Engineer: The target is the PhnA protein from Sulfurimonas, or possibly one domain of it: MARSEVCELCGSSEDVSLLELPVSDSSEDQSVYVCATCKNQIENDELDETHFNCLNDAMWSEVPAVKVMSYILWNKLGRTDMTDMMYLEEEEQKLADAAINAYANKVVFRDANGVELKAGDSIVILKDLDVKGAGFTAKRGTTVTRIALPNDIDDHVEGRVNGTKIYLKTEFIKKA

The starting design is a 70-residue minibinder: SRERLREELLEFLRERGPEYDSDEWYRAIAEFFERRGYRVVFYADDGDGRPLFFANEEPNRIYEEIRREQ

Co-folded model of the target and the binder:
């Protein structure tokens, strides 16, 4: 049986499902029941400040994961005044700190137009780029399919052109 | 063994004889490390960039050192 049939953040009963804390053991105890609206905003990191006025109540929840999530969201909203008022148990604070650190270290790849890039996407090269050492030029207008996102550089994607794996700087590409 | 790998690379380059910073020079470096199982990726670049990328720290350090010493 679910711990809650309503969103533990805003109280909505629409499309309630579990959302794990950003760094969690995948248990229900480290997850929050949230409506689709809350889930979409949290997952996309596009928090509507007016919508999350609900945190004024949720931050006092006796459910540890809800308290931790409220802390995390207040932090993301820049509300140090709110986080300063909260008392988290030692283990709750560890979960909150781990999540905040994970968000701070998250790398988001964006094309020349600011559009988010994901592994498997196709892109178009925006200008001729020399591939020194491989003996060719990656021409403007070339479509590169099934890109990969490197874990060791944050402003390039990996693609294959003329059979050769190359790093393409994100400012010189656009999502197809 | 880092010093040994560097010495082997320099000997490999000396035997091949490519001109420094030429396409052939970068290709030889890439070949040397690829033969040893290292992952090498080429940059697509429009300027005075770094032509090669190495996922492993040791080859990358050696590459940067020999590039700087020329």

How does it sit?

Analyst: Every structure and binding outcome here comes from computation, and none is a measurement. The binder's Phe42 and Ala44 form backbone hydrogen bonds with target Tyr167, and its Asp45 does the same with target Asp130. Binder Asp21, Asp23, Tyr26, Arg27 and Pro51 gather around the target loop holding Lys132 and Gly133. On the other side, binder Tyr43 and Phe53 lie against the target's Tyr167 and its surroundings.

Engineer: All mutations are in the binder, and the best design so far is the parent. In the first round, is complex formation favoured or disfavoured by Phe42→Ala?

Analyst: Disfavoured, the prediction says. Phe42, on the binder's first strand, rests against target Val131, Gly133 and Ala134. With alanine, no reliable pose emerges. Alanine can still make backbone hydrogen bonds, so the likely loss is the ring's nonpolar surface.

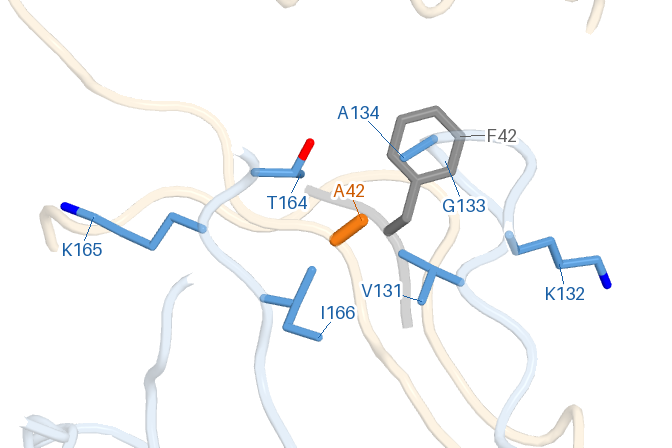
Phe42→Ala near target Val131, Gly133 and Ala134, with the old side chain gray, the new one orange and target residues blue. Dashes in these pictures mark polar contacts in a single prediction; the description keeps to bonds found in a majority of the models.

Engineer: Does Pro51→Tyr sacrifice binding strength?

Analyst: No, predicted strength improves. Both residues touch target Lys132 from a binder loop, but tyrosine offers a broad ring that may suit the lysine's long carbon chain and positive tip. Binder Arg27 also settles against target Gly133, and Phe42 against target Thr164. This becomes the parent.

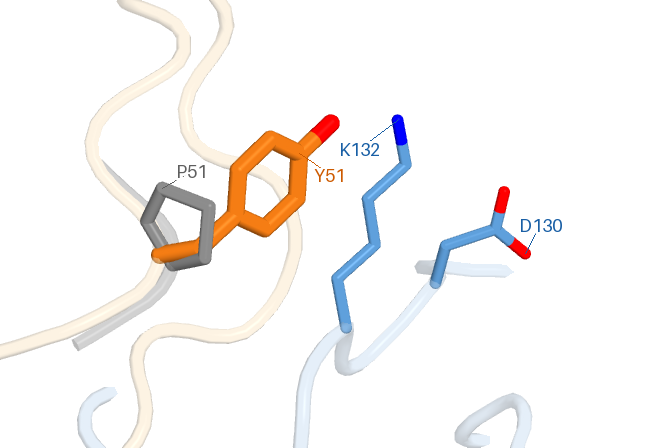
Pro51→Tyr beside target Asp130 and Lys132, with the old binder laid onto the new pose.

Engineer: How does Tyr51→Asp/Glu57→Lys look for binding?

Analyst: Poor; predicted binding deteriorates. The ring against target Lys132 is gone, and the charge is reversed at Glu57, a third-helix residue with no stable target contact. The variant has no dependable pose, and this round cannot divide the blame.

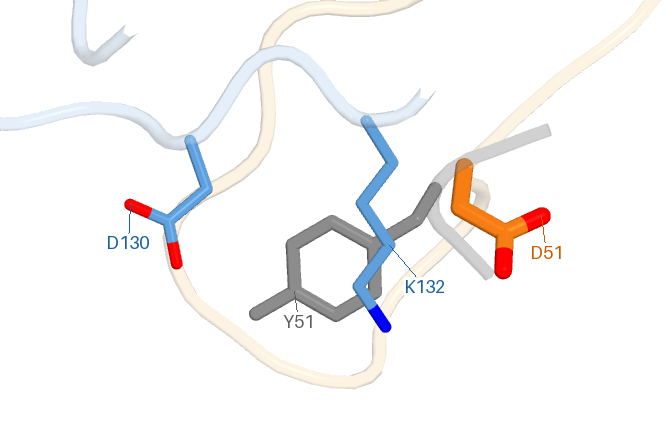
Tyr51→Asp near target Asp130 and Lys132.

Engineer: Tighter or looser binding after Arg27→Tyr/Asp45→Tyr?

Analyst: Much looser, as modelled. In the parent, Arg27 on the second helix leans on target Gly133, while Asp45 lies against target Leu129 and Asp130. Two bulky rings may be hard to fit there, but with no trustworthy pose that remains a guess.

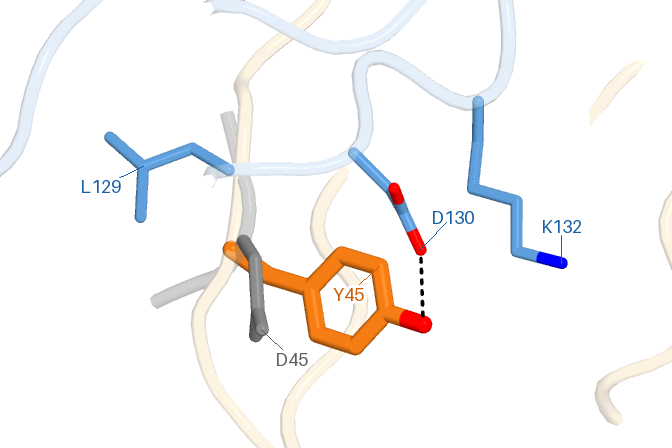
Asp45→Tyr near target Leu129, Asp130 and Lys132.

Engineer: Where does the Phe42→Ala/Tyr51→Gly variant land relative to the parent?

Analyst: Far below it in predicted binding, and without a convincing pose. The rings that cover target Gly133, Ala134 and Lys132 disappear together. Alanine at 42 is already harmful alone, and glycine probably adds to the damage by leaving the lysine uncovered.

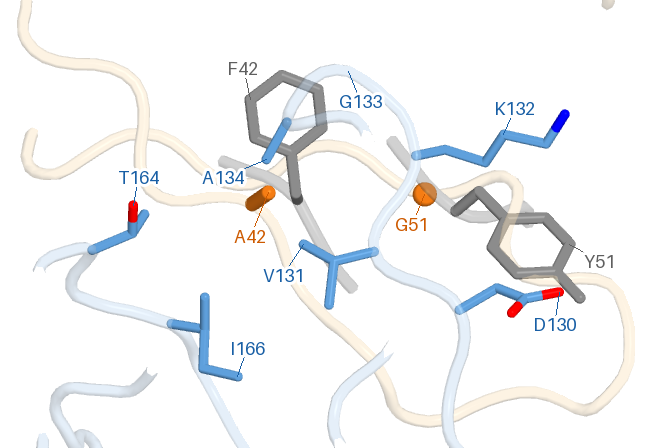
Phe42→Ala/Tyr51→Gly around target Lys132, Gly133 and Ala134.

Engineer: Does the Asp23→Ala/Tyr51→Ser variant hold on to the target more tightly?

Analyst: Seemingly not; its predicted grip loosens. Asp23, on the second helix, hydrogen-bonds to the backbone of target Gly133, which alanine's side chain cannot do. Both new residues only graze the target loop. Binder Asp21 also loses its backbone hydrogen bond to Lys132, and Arg27 its contact with Gly133, so the hold on the whole loop appears to slacken.

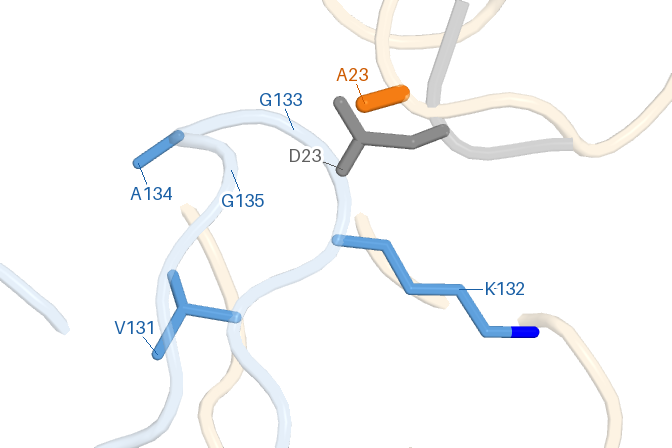
Asp23→Ala beside target Lys132, Gly133 and Gly135.

Engineer: Is complex formation favoured or disfavoured by Tyr51→Asp on its own?

Analyst: Disfavoured in the prediction. An acid beside target Lys132 sounds attractive, and Asp51 does touch it, but no salt bridge appears. The same supporting contacts from binder Asp21 and Arg27 vanish. I infer that a broad ring serves better here than a negative charge, which also sits near target Asp130.

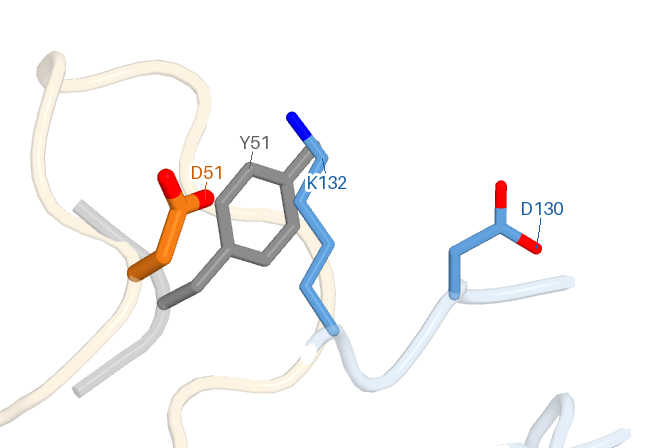
Tyr51→Asp alongside target Asp130 and Lys132.

Engineer: Does Tyr43→Trp/Phe53→His sacrifice binding strength?

Analyst: No, computed strength improves. Trp43, in the loop after the first strand, keeps tyrosine's contacts with target Ile153, His156 and Tyr167 and adds a hydrogen bond to His156. On the second strand, His53 stays against Tyr167 and hydrogen-bonds to target Asp152, which phenylalanine could only touch. Either ring's polar group could be helping. Both mutations pass into the new parent.

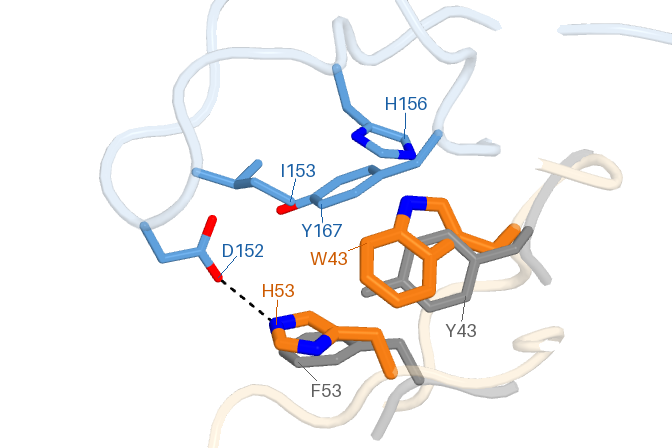
Tyr43→Trp/Phe53→His among target Asp152, Ile153, His156 and Tyr167.

Engineer: How does Asp21→Glu look for binding?

Analyst: Poor; modelled binding deteriorates. From its loop, Asp21 makes both a salt bridge and a backbone hydrogen bond with target Lys132. Glutamate has the same charge yet hardly reaches the lysine, and binder Phe42 loses contact with target Thr164. The extra methylene probably puts the acid in the wrong place.

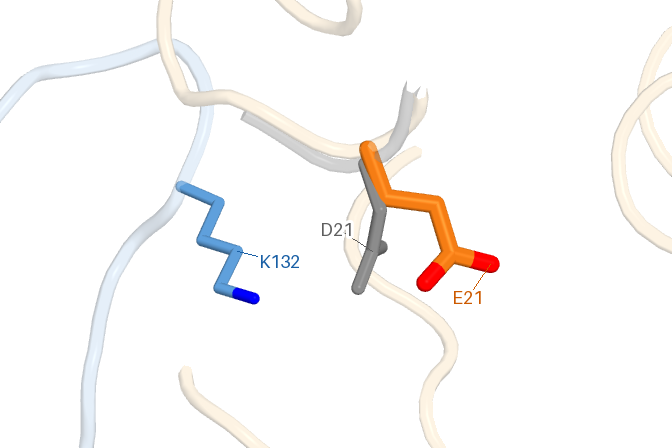
Asp21→Glu next to target Lys132.

Engineer: Tighter or looser binding after Tyr26→Phe/Tyr51→His?

Analyst: Much looser, by prediction. Phe26, on the second helix, and His51 both still touch target Lys132, but position 51 no longer meets target Asp130. Binder Asp21 loses its backbone bond to Lys132 and Asp45 leaves target Leu129, while Phe42 gains target Val131 and Asp46 bonds to target His156. Either tyrosine's hydroxyl, or the larger ring at 51, may matter, though these shifts hardly explain so large a drop.

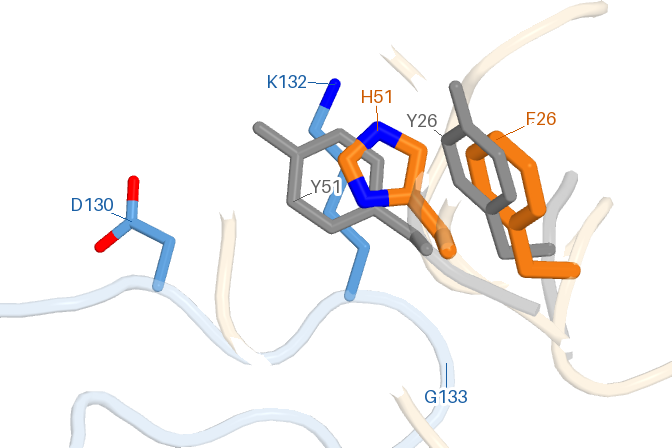
Tyr26→Phe/Tyr51→His around target Asp130, Lys132 and Gly133.

Engineer: Where does the Asp23→Glu/Arg27→Gly variant land relative to the parent?

Analyst: Far below it, in the prediction. Glu23 preserves the hydrogen bonds to the backbone of target Gly133 and Gly135, but Gly27 gives up arginine's hydrogen bond and close fit with Gly133. Binder Phe42 gains contacts, while Trp43 loses its bond to target His156 and Tyr51 leaves target Asp130. I suspect the glycine, which can also destabilise a helix, but it is not tested alone.

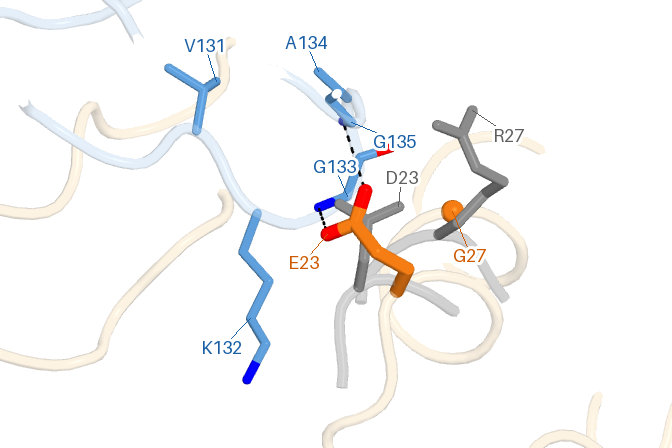
Asp23→Glu/Arg27→Gly by target Lys132, Gly133 and Gly135.

Engineer: Does the Trp43→Ser/Tyr51→Gly variant hold on more tightly?

Analyst: Seemingly not; its computed grip loosens. Ser43 keeps target Tyr167 but drops Ile153 and His156, and Gly51 scarcely brushes target Lys132. Binder Asp46 picks up target Phe172, but Asp21, Phe42 and Asp45 each give up a contact. Shrinking both side chains plausibly leaves too little surface against the target.

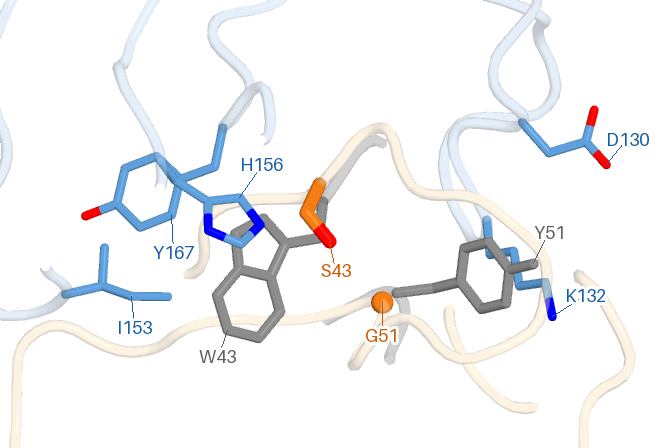
Trp43→Ser/Tyr51→Gly near target Lys132, Ile153, His156 and Tyr167.

Engineer: Is complex formation favoured or disfavoured by Arg27→Leu/Asp45→Ala?

Analyst: Strongly disfavoured in the model, with no credible pose. Leucine cannot supply arginine's side-chain hydrogen bond to target Gly133, and alanine offers less to target Leu129 and Asp130. Every variant replacing Arg27 fares badly, though always with a second mutation aboard.

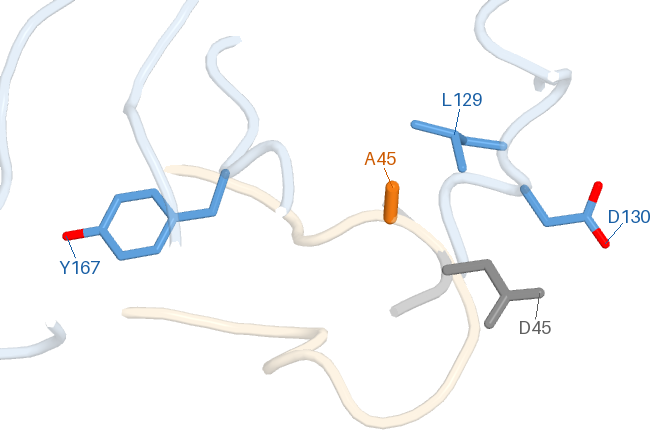
Asp45→Ala near target Leu129, Asp130 and Tyr167.

Engineer: Does Arg39→Lys sacrifice binding strength?

Analyst: No, predicted strength is about preserved. Arg39, in a binder loop, touches target Ser26 and forms a salt bridge with target Glu158, but also lies near the like charge of target Lys165. Lysine makes no lasting contact, and binder Trp43 loses its bond to target His156. Attraction and repulsion at 39 may roughly cancel. The parent stays.

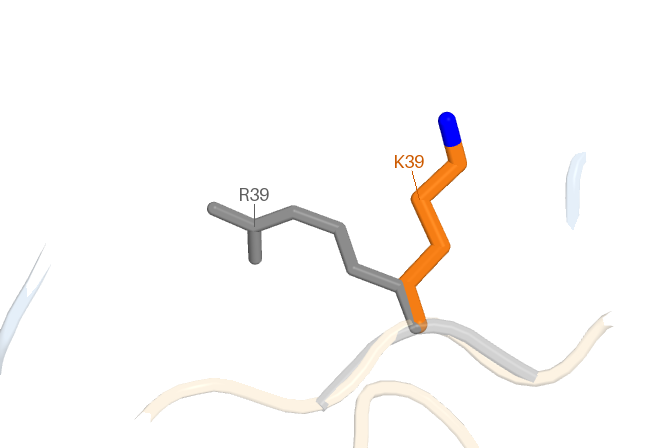
Arg39→Lys, with the old binder laid onto the new pose and no target residue close enough to be drawn.

Engineer: How does Phe42→Ala/Trp43→Ser look for binding?

Analyst: Very poor; predicted binding deteriorates sharply, and the pose becomes uncertain. These neighbours reach different target patches, Phe42 toward Gly133 and Ala134, and Trp43 toward Ile153, His156 and Tyr167. Trimming both probably leaves the backbone pairing with little support.

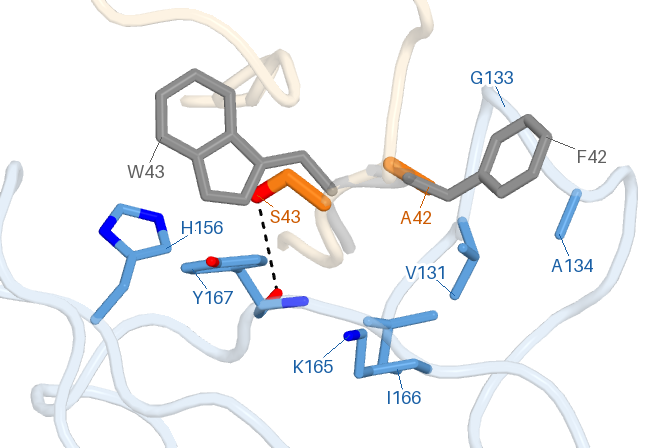
Phe42→Ala/Trp43→Ser among target Gly133, Ala134, His156 and Tyr167.

Engineer: Tighter or looser binding after Trp43→Leu/Asp45→Glu?

Analyst: Much tighter, as predicted. Leu43 touches only target Tyr167, giving up Ile153 and His156. Glu45 keeps the backbone bond to target Asp130 but no longer rests against it or Leu129. Binder Phe42 gains target Val131, and Asp46 trades contact with target Lys169 for a salt bridge with target Lys127. The loop may be seating better, but the contacts do not fully explain the gain, and neither mutation can take sole credit. Both are kept.

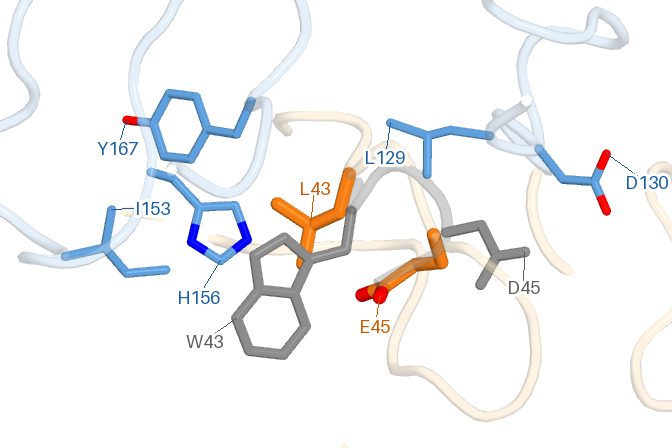
Trp43→Leu/Asp45→Glu near target Leu129, Asp130, His156 and Tyr167.

Engineer: Which design comes out best overall?

Analyst: That one, with Tyr43→Leu/Asp45→Glu/Pro51→Tyr/Phe53→His relative to the start. Its predicted binding is far better, and its interface is modelled with confidence: SRERLREELLEFLRERGPEYDSDEWYRAIAEFFERRGYRVVFLAEDGDGRYLHFANEEPNRIYEEIRREQ

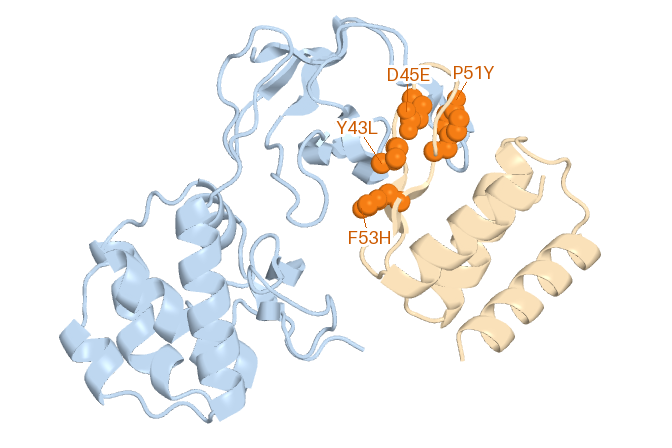
The final complex, with the target pale blue, the binder pale orange and side chains that differ from the start as orange spheres.

Engineer: So what does this target want from a binder?

Analyst: The predictions favour backbone pairing from binder positions 42 and 44 to target Tyr167, and from 45 to target Asp130, supported by a large nonpolar side chain like Phe42. Around target Lys132 they favour a short acid at 21 and tyrosine at 51. The best design also keeps Tyr26 there, with Asp23 and Arg27 against target Gly133, though those are only tested in pairs.

Leucine at 43 does well together with glutamate at 45, so a ring at 43 is not essential. His53 offers a hydrogen bond to target Asp152, Asp46 pairs with target Lys127, and position 39 accepts arginine or lysine.

The predictions argue against alanine at 42, glutamate at 21 and aspartate at 51 and, less directly, against other small residues at 51, serine at 43 and replacing Arg27. Matching a charge appears not to be enough here: the side chain also needs the length and shape to fit.